The target is the ribosomal silencing factor RsfS from Chloroflexota.

Target sequence: MLTGIEISRYIANLALLKDADDIVVFDMRPVVSFTDYFVIMTAETTRQANAIADDIKSKLKQKDVKLYSKQGNFNGGWVVLDYSFIMIHIFGESQRKYYNLEGFWKESIEVLRIQ

Starting minibinder: MEDEEEERERAEELREELEELYEEFKELAERAGSKEAEEFVEEFEKLLEYFRENGGDDFEELINALLFLRFILRKLIRLIEKMFRERQ

Computed backbone of the complex, before any changes:
């Protein structure tokens, strides 16, 4: 059974292969009660964001890791994939800076960054 | 023009749903009466206030923020409900 951090790193590598930008994994356990990890990344287009999300869903399904829900849409520059213990955020560049979740939860622990 | 009106209506429906769910959440937390439940309310209220100031400039961005808030609120409600089940 893969750990949450092992799955988070796997997700980050999948996103890299789909050319997502500025991929970061945060340990959220010190700052929130509702999840263990965030994986945050930037996509340039809706097509790219959908390709990243579809690949992640397909590959995690092969490892018996179930998607619980998908929230948002990339027309607003922000999609969330909920895996319960991991939340994946796919942002547009401007929306990532605007919402600034990384600044709001700055007490979280960065465990991986792929630029 | 009709797409913008549909987005506006959806945002308003989400805001109303969120308000109802938030009141339910506060009532549930009050009944639990534990420090953990109080911390969940504080956690959500910080997030809610943040998005009141930073929710987006158009309806698509606002809808995404409201969906995220609703999603987080549902997760926190489930944590409180789990606490009740474990008392049995």
């Amino acid at each position: 059974m893969l750990t949450g951090i092992e799955i988070s790193r796997y997700i980050a590598n999948l996103a890299l292969l789909k050319d997502a930008d500025d991929i970061v994994v945060f340990d959220m356990r010190p700052v929130v009660s509702f999840t263990d990890y965030f994986v945050i990344m930037t996509a340039e287009t809706t097509r790219q964001a959908n390709a990243i999300a579809d690949d992640i869903k397909s590959k995690l399904k092969q490892k018996d890791v179930k998607l619980y829900s998908k929230q948002g849409n990339f027309n607003g520059g922000w999609v969330v994939l909920d895996y319960s213990f991991i939340m994946i955020h796919i942002f547009g560049e401007s929306q990532r800076k605007y919402y600034n979740l990384e600044g709001f939860w700055k007490e979280s622990i960065e465990v991986l960054r792929i630029q | 023009m009709e797409d913008e009106e549909e987005e506006r209506e959806r945002a308003e429906e989400l805001r109303e749903e969120l308000e109802e769910l938030y009141e339910e959440f506060k009532e549930l937390a009050e009944r639990a009466g534990s420090k953990e439940a109080e911390e969940f309310v504080e956690e959500f209220e910080k997030l809610l206030e943040y998005f009141r100031e930073n929710g987006g400039d158009d309806f698509e961005e606002l809808i995404n923020a409201l969906l995220f808030l609703r999603f987080i609120l549902r997760k926190l409600i489930r944590l409180i409900e789990k606490m009740f089940r474990e008392r049995q």

All structures and binding effects described here are predicted by computer, and none has been measured in a lab.

## G55A, N64F and K75R

What happens when the binder takes on G55A, N64F and K75R? Its loop residue G55 grazes the target's Y98 and Y99. On helix 3, N64 hydrogen-bonds to the backbone of target N73, G76 and W78, and K75 lies against target F34 while forming a salt bridge with D82.

Computed binding falls sharply. Arginine finds hydrogen bonds to target F34 and S84 but loses the salt bridge, and phenylalanine gives up asparagine's hydrogen bonds. Either loss could matter. The starting sequence remains the working design.

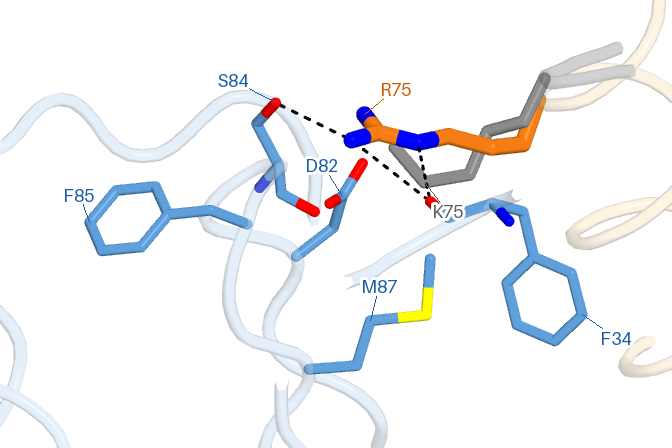
K75R near target F34, D82, S84 and M87, with the old side chain in gray, the new one in orange and target residues in blue. Here and below, any dashes link polar atoms that lie close in one sampled model; the discussion ignores those that don't recur across predictions.

## F51I, L67Q and L79R

How do F51I, L67Q and L79R fare? F51, on helix 2, rests against the target's W78 and Y99. On helix 3, L67 skims target Q71 and G72, and L79 touches S33.

Computed binding goes down. Arginine adds a hydrogen bond to the backbone of target S33, but isoleucine makes no lasting contact. It may be too short to reach the rings that phenylalanine meets.

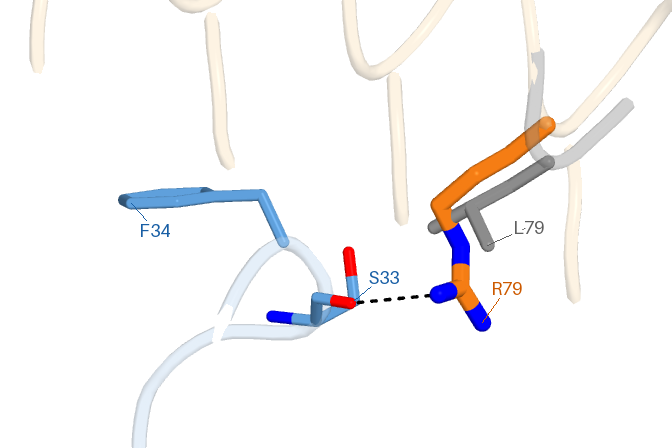
L79R beside target S33 and F34.

## E43K, L47I and F51W

Can helix 2 take E43K, L47I and F51W together? E43 lies along the target's V32, S33 and F34, hydrogen-bonding to S33. L47 meets target F104 and W105, and F51 meets W78 and Y99.

There is a steep drop in computed binding, and the mutant has no reliable placement on the target. Charge reversal, altered branching or the larger ring could each be responsible.

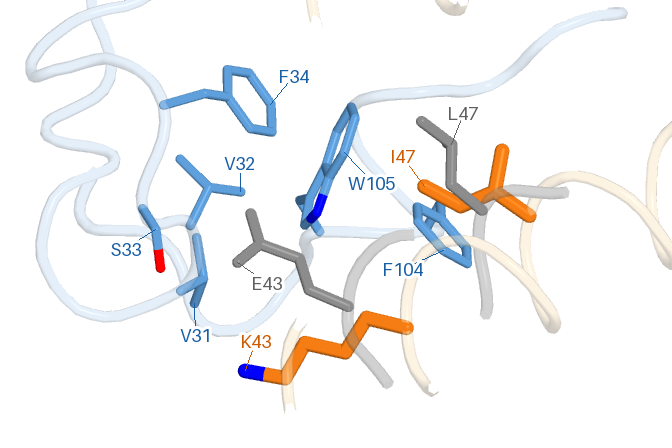
E43K and L47I near target S33, F34, F104 and W105, with the mutant laid onto the earlier design's pose.

## F40Q, N64I and I72M

What about F40Q, N64I and I72M? F40 touches the target's S33, N64 bonds to the target backbone around G76, and I72 sits against target F34 and M87.

Again computed binding plunges, and the prediction settles on no convincing arrangement. Isoleucine's side chain cannot hydrogen-bond as asparagine's does, but this mutant cannot single out a cause.

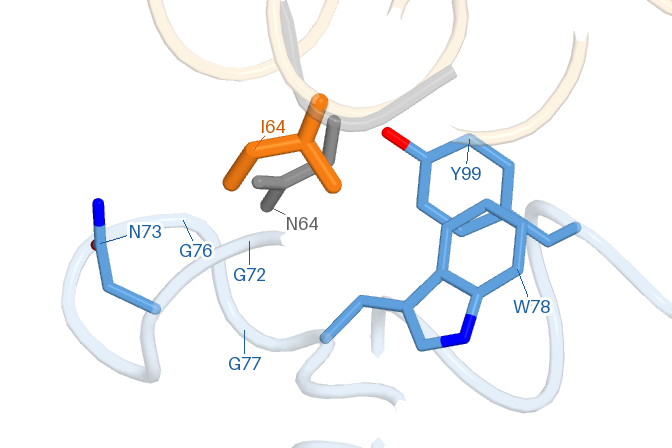
N64I near target N73, G76 and W78.

## N54V, N64D and A65V

Do N54V, N64D and A65V make a difference? N54, on helix 2, only brushes the target's Y98 and Y99. A65 is similarly loose against target W78 and Y99, while N64 holds the backbone nearby.

Computed binding is about level, so the working design stays. V54 packs against both target tyrosines and V65 against Y99, but D64 loses the hydrogen bonds and the binder's F51 loses its packing. Gains and losses may cancel.

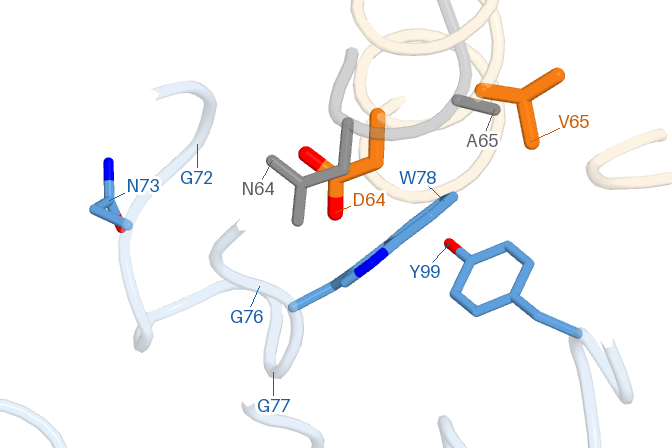
N64D and A65V near target G76, W78 and Y99.

## A65N

What does A65N do alone? The alanine, on helix 3, is just within reach of the target's W78 and Y99.

Computed binding goes far down, even though asparagine both touches and hydrogen-bonds to target Y99. The contacts don't explain this. One possibility is that burying a polar amide beside these rings costs more than the bond repays.

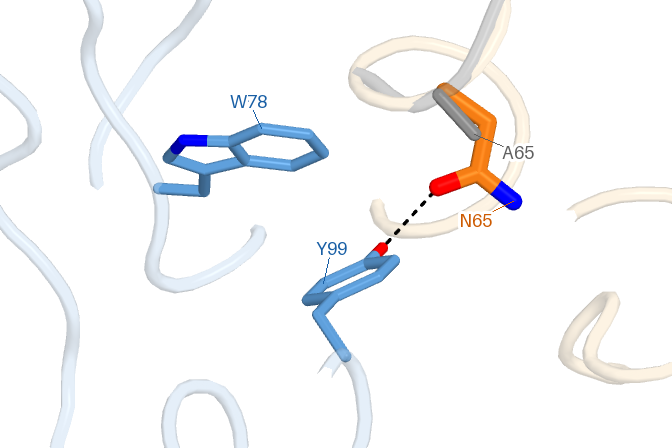
A65N beside target W78 and Y99.

## Y50F, E60V and I72Q

Where do Y50F, E60V and I72Q lead? Y50 hydrogen-bonds to the backbone of target Y99 and N100 and leans on Y99 and F104. E60 bonds to target N73 and touches N75, and I72 contacts target F34 and M87.

The result is a large fall in computed binding, with no trustworthy pose. The mutant removes hydrogen-bonding groups at 50 and 60 and puts a polar one into a hydrophobic contact at 72, any of which might hurt.

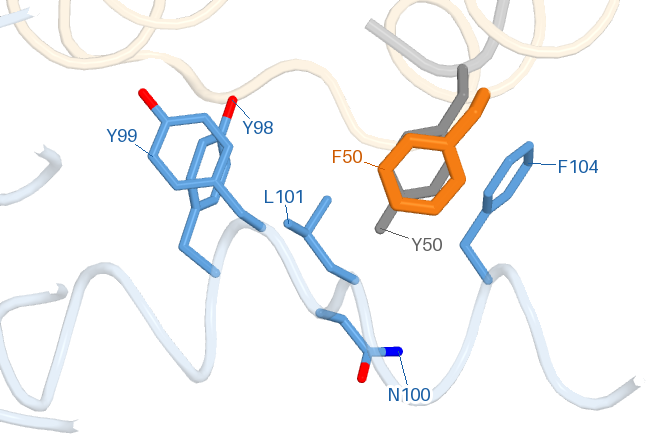
Y50F near target Y99, N100 and F104.

## L79Y

Does L79Y change anything? This leucine, toward the end of helix 3, touches the target's S33.

Computed binding hardly moves, and leucine stays. Tyrosine contacts target F34 instead, while the binder's K75 picks up hydrogen bonds to the backbone of target F34 and S84. The position seems to have room for a ring without needing one.

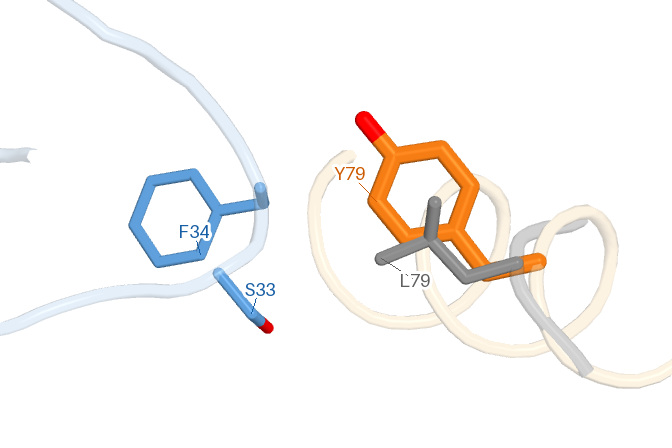
L79Y beside target S33 and F34.

## Y50N, L62I and A65M

How does the binder respond to Y50N, L62I and A65M? Y50 bonds to the backbone of target Y99 and N100. L62 grazes target Y99, and A65 grazes W78 and Y99.

This mutant lowers computed binding. N50 still touches target F104 but loses the backbone bonds, probably for lack of reach. I62 drifts out of contact and M65 adds no firm packing, so the blame may be shared.

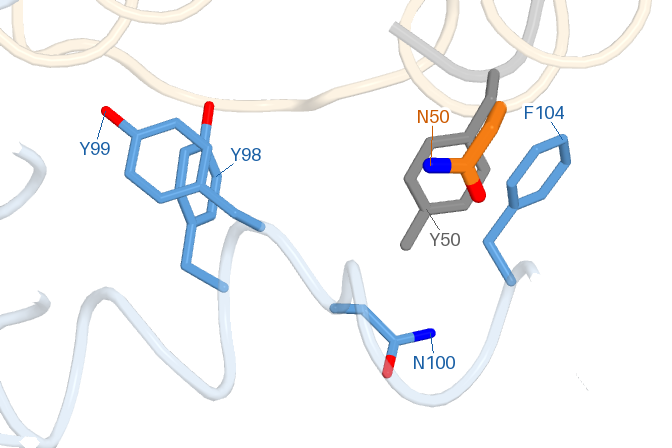
Y50N near target Y99, N100 and F104.

## K75Y

What if K75Y is the only mutation? The lysine runs along the target's F34 and pairs its charge with D82.

Computed binding drops heavily. Tyrosine nestles among target V32, F34, T35, F38 and W105, but the salt bridge is gone and the binder shifts, weakening helix 2's hold on target V32 and S33. Along with the arginine mutant, this suggests that lysine's pairing with D82 helps set the pose.

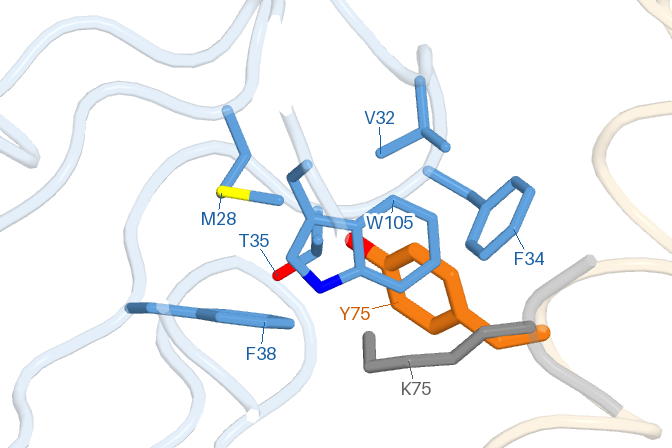
K75Y among target V32, F34, T35, F38 and W105, with the old binder laid onto the new pose.

## N64V

And N64V on its own? The asparagine rests on the target's W78 and hydrogen-bonds to the backbone of N73, G76 and W78.

Down goes computed binding, by a wide margin. Valine keeps the tryptophan contact and loses the bonds. Since aspartate also lost them in a mutant that held level, the likelier problem is a hydrophobic side chain against exposed polar backbone. That also fits the phenylalanine and isoleucine mutants.

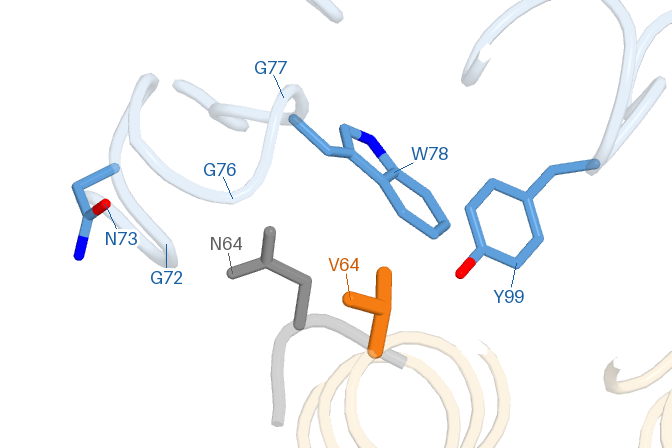
N64V near target N73, G76 and W78.

## N54I

What comes of N54I? The asparagine makes only glancing contact with the target's Y98 and Y99.

Computed binding goes up, and this mutant becomes the working design. Isoleucine packs against both tyrosines, and its backbone hydrogen-bonds to Y98. The binder's E61 also gains contact with target Y98, and E60 bonds to the backbone of target G76. A hydrophobic side chain probably covers the rings better than an amide does. Valine packed here too, though its companion mutations may have masked any benefit.

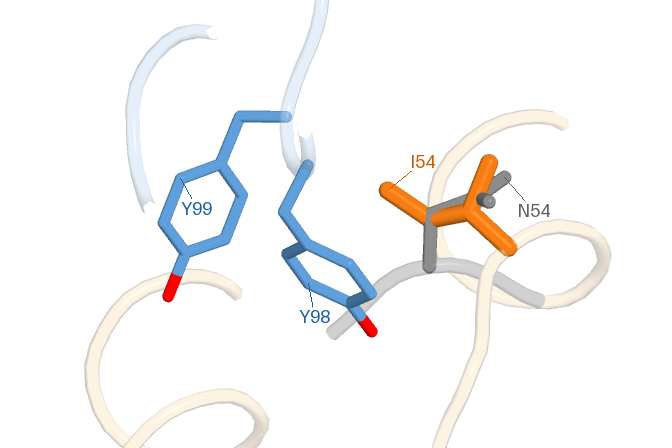
N54I beside target Y98 and Y99.

## E60D

Does E60D matter? In the working design, E60 touches the target's G76 and hydrogen-bonds to its backbone.

Computed binding is essentially unchanged, and glutamate stays. The shorter aspartate loses the bond and touches target N75 instead, which suggests that the bond contributes little.

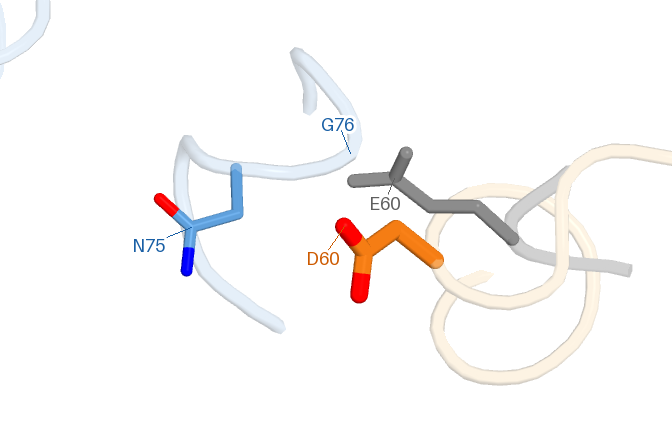
E60D near target N75 and G76.

## K46V, L47M and F51M

How do K46V, L47M and F51M play out on helix 2? K46 skims the target's F104, L47 sits against F104 and W105, and F51 against W78 and Y99.

Computed binding declines. V46 gains contact with target F104 and M47 keeps leucine's partners, but M51 reaches its neighbours only loosely, and the binder's I54 slips off target Y98. Phenylalanine's shape may suit this aromatic patch best, although no mutant changes position 51 alone.

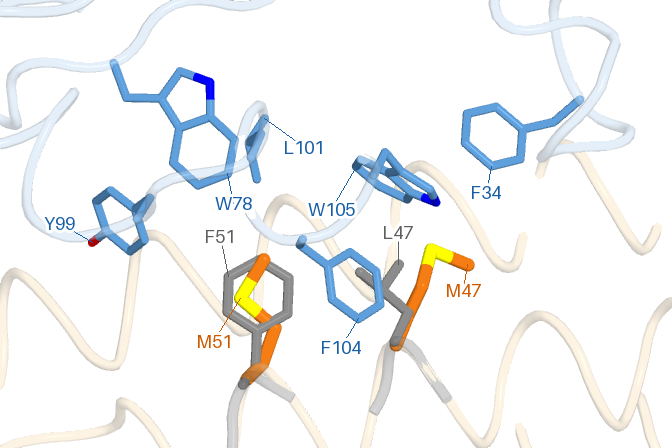
L47M and F51M near target W78, Y99, F104 and W105.

## A11I, E43Q and F71M

What is the effect of A11I, E43Q and F71M? A11, on helix 1, has no lasting target contact. E43 hydrogen-bonds to the target's S33, and F71 lies against target D82 and M87.

Computed binding rises, and all three mutations join the working design. Q43 keeps the S33 bonds without the charge, and I11 stays off the interface. M71 extends its contacts to target Q71 and V80, while the binder's K75 gains bonds to the backbone of target F34 and S84. Flexible methionine may fit these strands better than a rigid ring, but the credit cannot be divided.

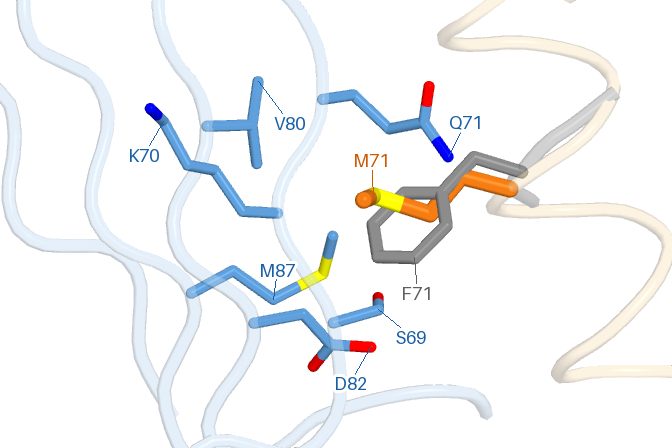
F71M near target Q71, V80, D82 and M87.

## N64D

How does N64D do by itself? N64 now rests on the target's W78 and hydrogen-bonds to Y99 and the backbone of G76.

Computed binding holds steady, and asparagine is kept. Aspartate stays on target W78 and loses those bonds, while its own backbone bonds to target Q71. Small size and polarity seem to count for more here than any particular hydrogen bond.

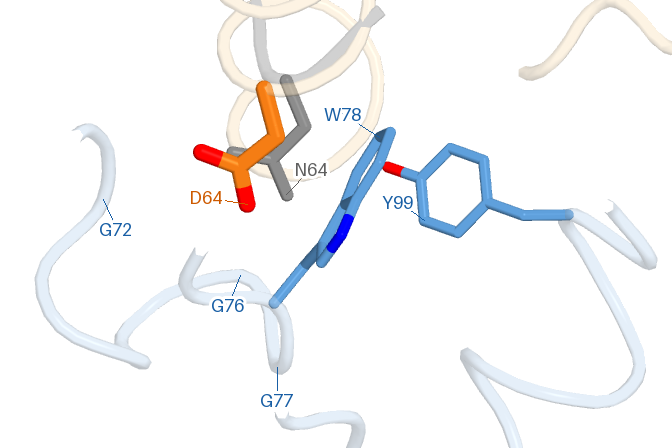
N64D near target G76, W78 and Y99.

## L76Y

What does L76Y bring? The leucine, on helix 3, contacts the target's F34.

No real change in computed binding follows, so leucine remains. Tyrosine meets the same phenylalanine and finds no other partner, so its extra bulk apparently goes unused.

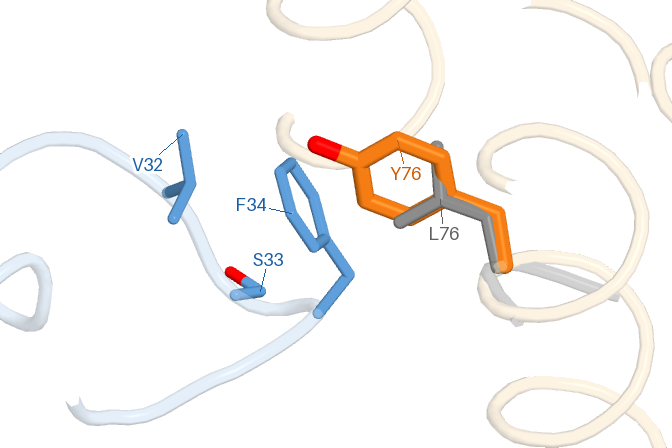
L76Y near target V32, S33 and F34.

## R78Q

What happens with R78Q? The binder's arginine lies against the target's Y68 and hydrogen-bonds to it.

Computed binding comes out much the same, and the working design is left alone. Glutamine loses touch with the target, while the binder's E60 regains its bond to target G76. The arginine contact looks dispensable.

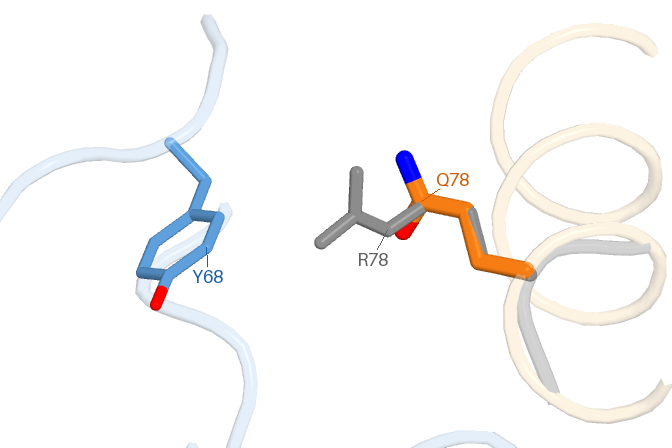
R78Q beside target Y68.

## E60Q, F68T and L76I

How do E60Q, F68T and L76I work together? E60 hovers near the target's N75, G76 and Y99. The binder's F68 fits against target W78, H89 and W105, and L76 touches F34.

Computed binding goes down, and the mutant is set aside. Q60 touches target G76 and I76 keeps F34, but T68 holds on to W78 alone. Shrinking the ring to threonine likely leaves a gap, though that mutation is not tested separately.

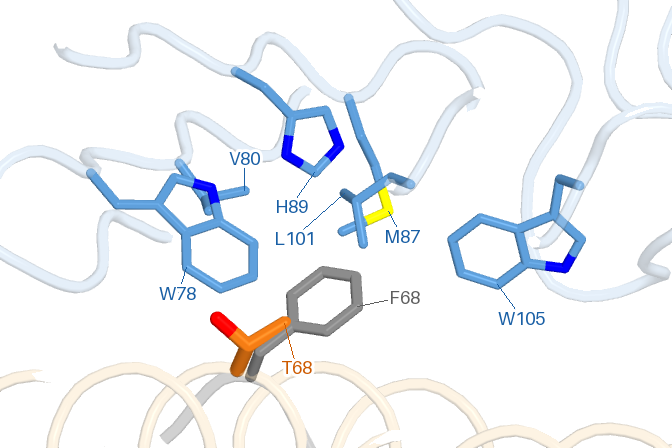
F68T near target W78, H89 and W105.

## What RsfS wants from a binder

The best design carries A11I, E43Q, N54I and F71M. Its computed binding is far above that of the start, and its interface is predicted with confidence.

Final sequence: MEDEEEERERIEELREELEELYEEFKELAERAGSKEAEEFVEQFEKLLEYFREIGGDDFEELINALLFLRMILRKLIRLIEKMFRERQ

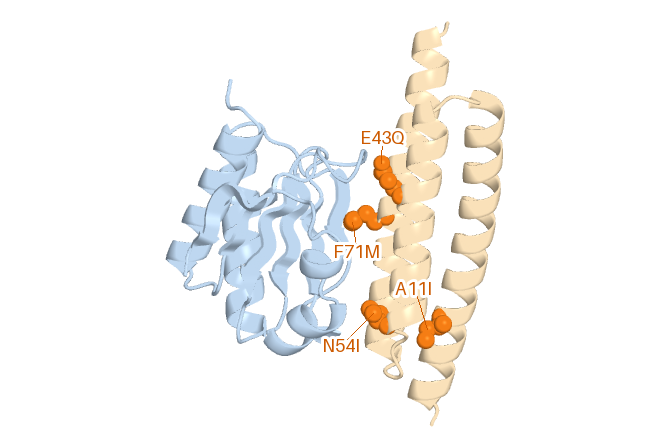
The final complex, with the target in pale blue, the binder in pale orange and side chains that differ from the start as orange spheres.

The predictions favor hydrophobic side chains from helices 2 and 3 over the target's aromatic residues. Isoleucine at binder position 54, against target Y98 and Y99, is the one gain traced to a single mutation. Evidence from combined mutations supports keeping L47 against target F104 and W105, F51 against W78 and Y99, F68 against W78, H89 and W105, and I72 against F34 and M87. Methionine at 71 spreads across the target's strands.

They also favor a few well-placed polar groups: lysine at 75 to pair with target D82, asparagine or aspartate at 64 beside the backbone near target G76, and probably tyrosine at 50 to reach the backbone of target Y99 and N100. Glutamine at 43 preserves the hydrogen bonds to target S33. Positions 60, 76, 78 and 79 each accept a substitution with little predicted effect.

The changes to avoid are hydrophobic residues at 64, asparagine at 65, tyrosine at 75 and, less certainly, smaller side chains at 50, 51 and 68. A new contact is not enough to justify a mutation, since both A65N and K75Y make new ones while computed binding falls sharply.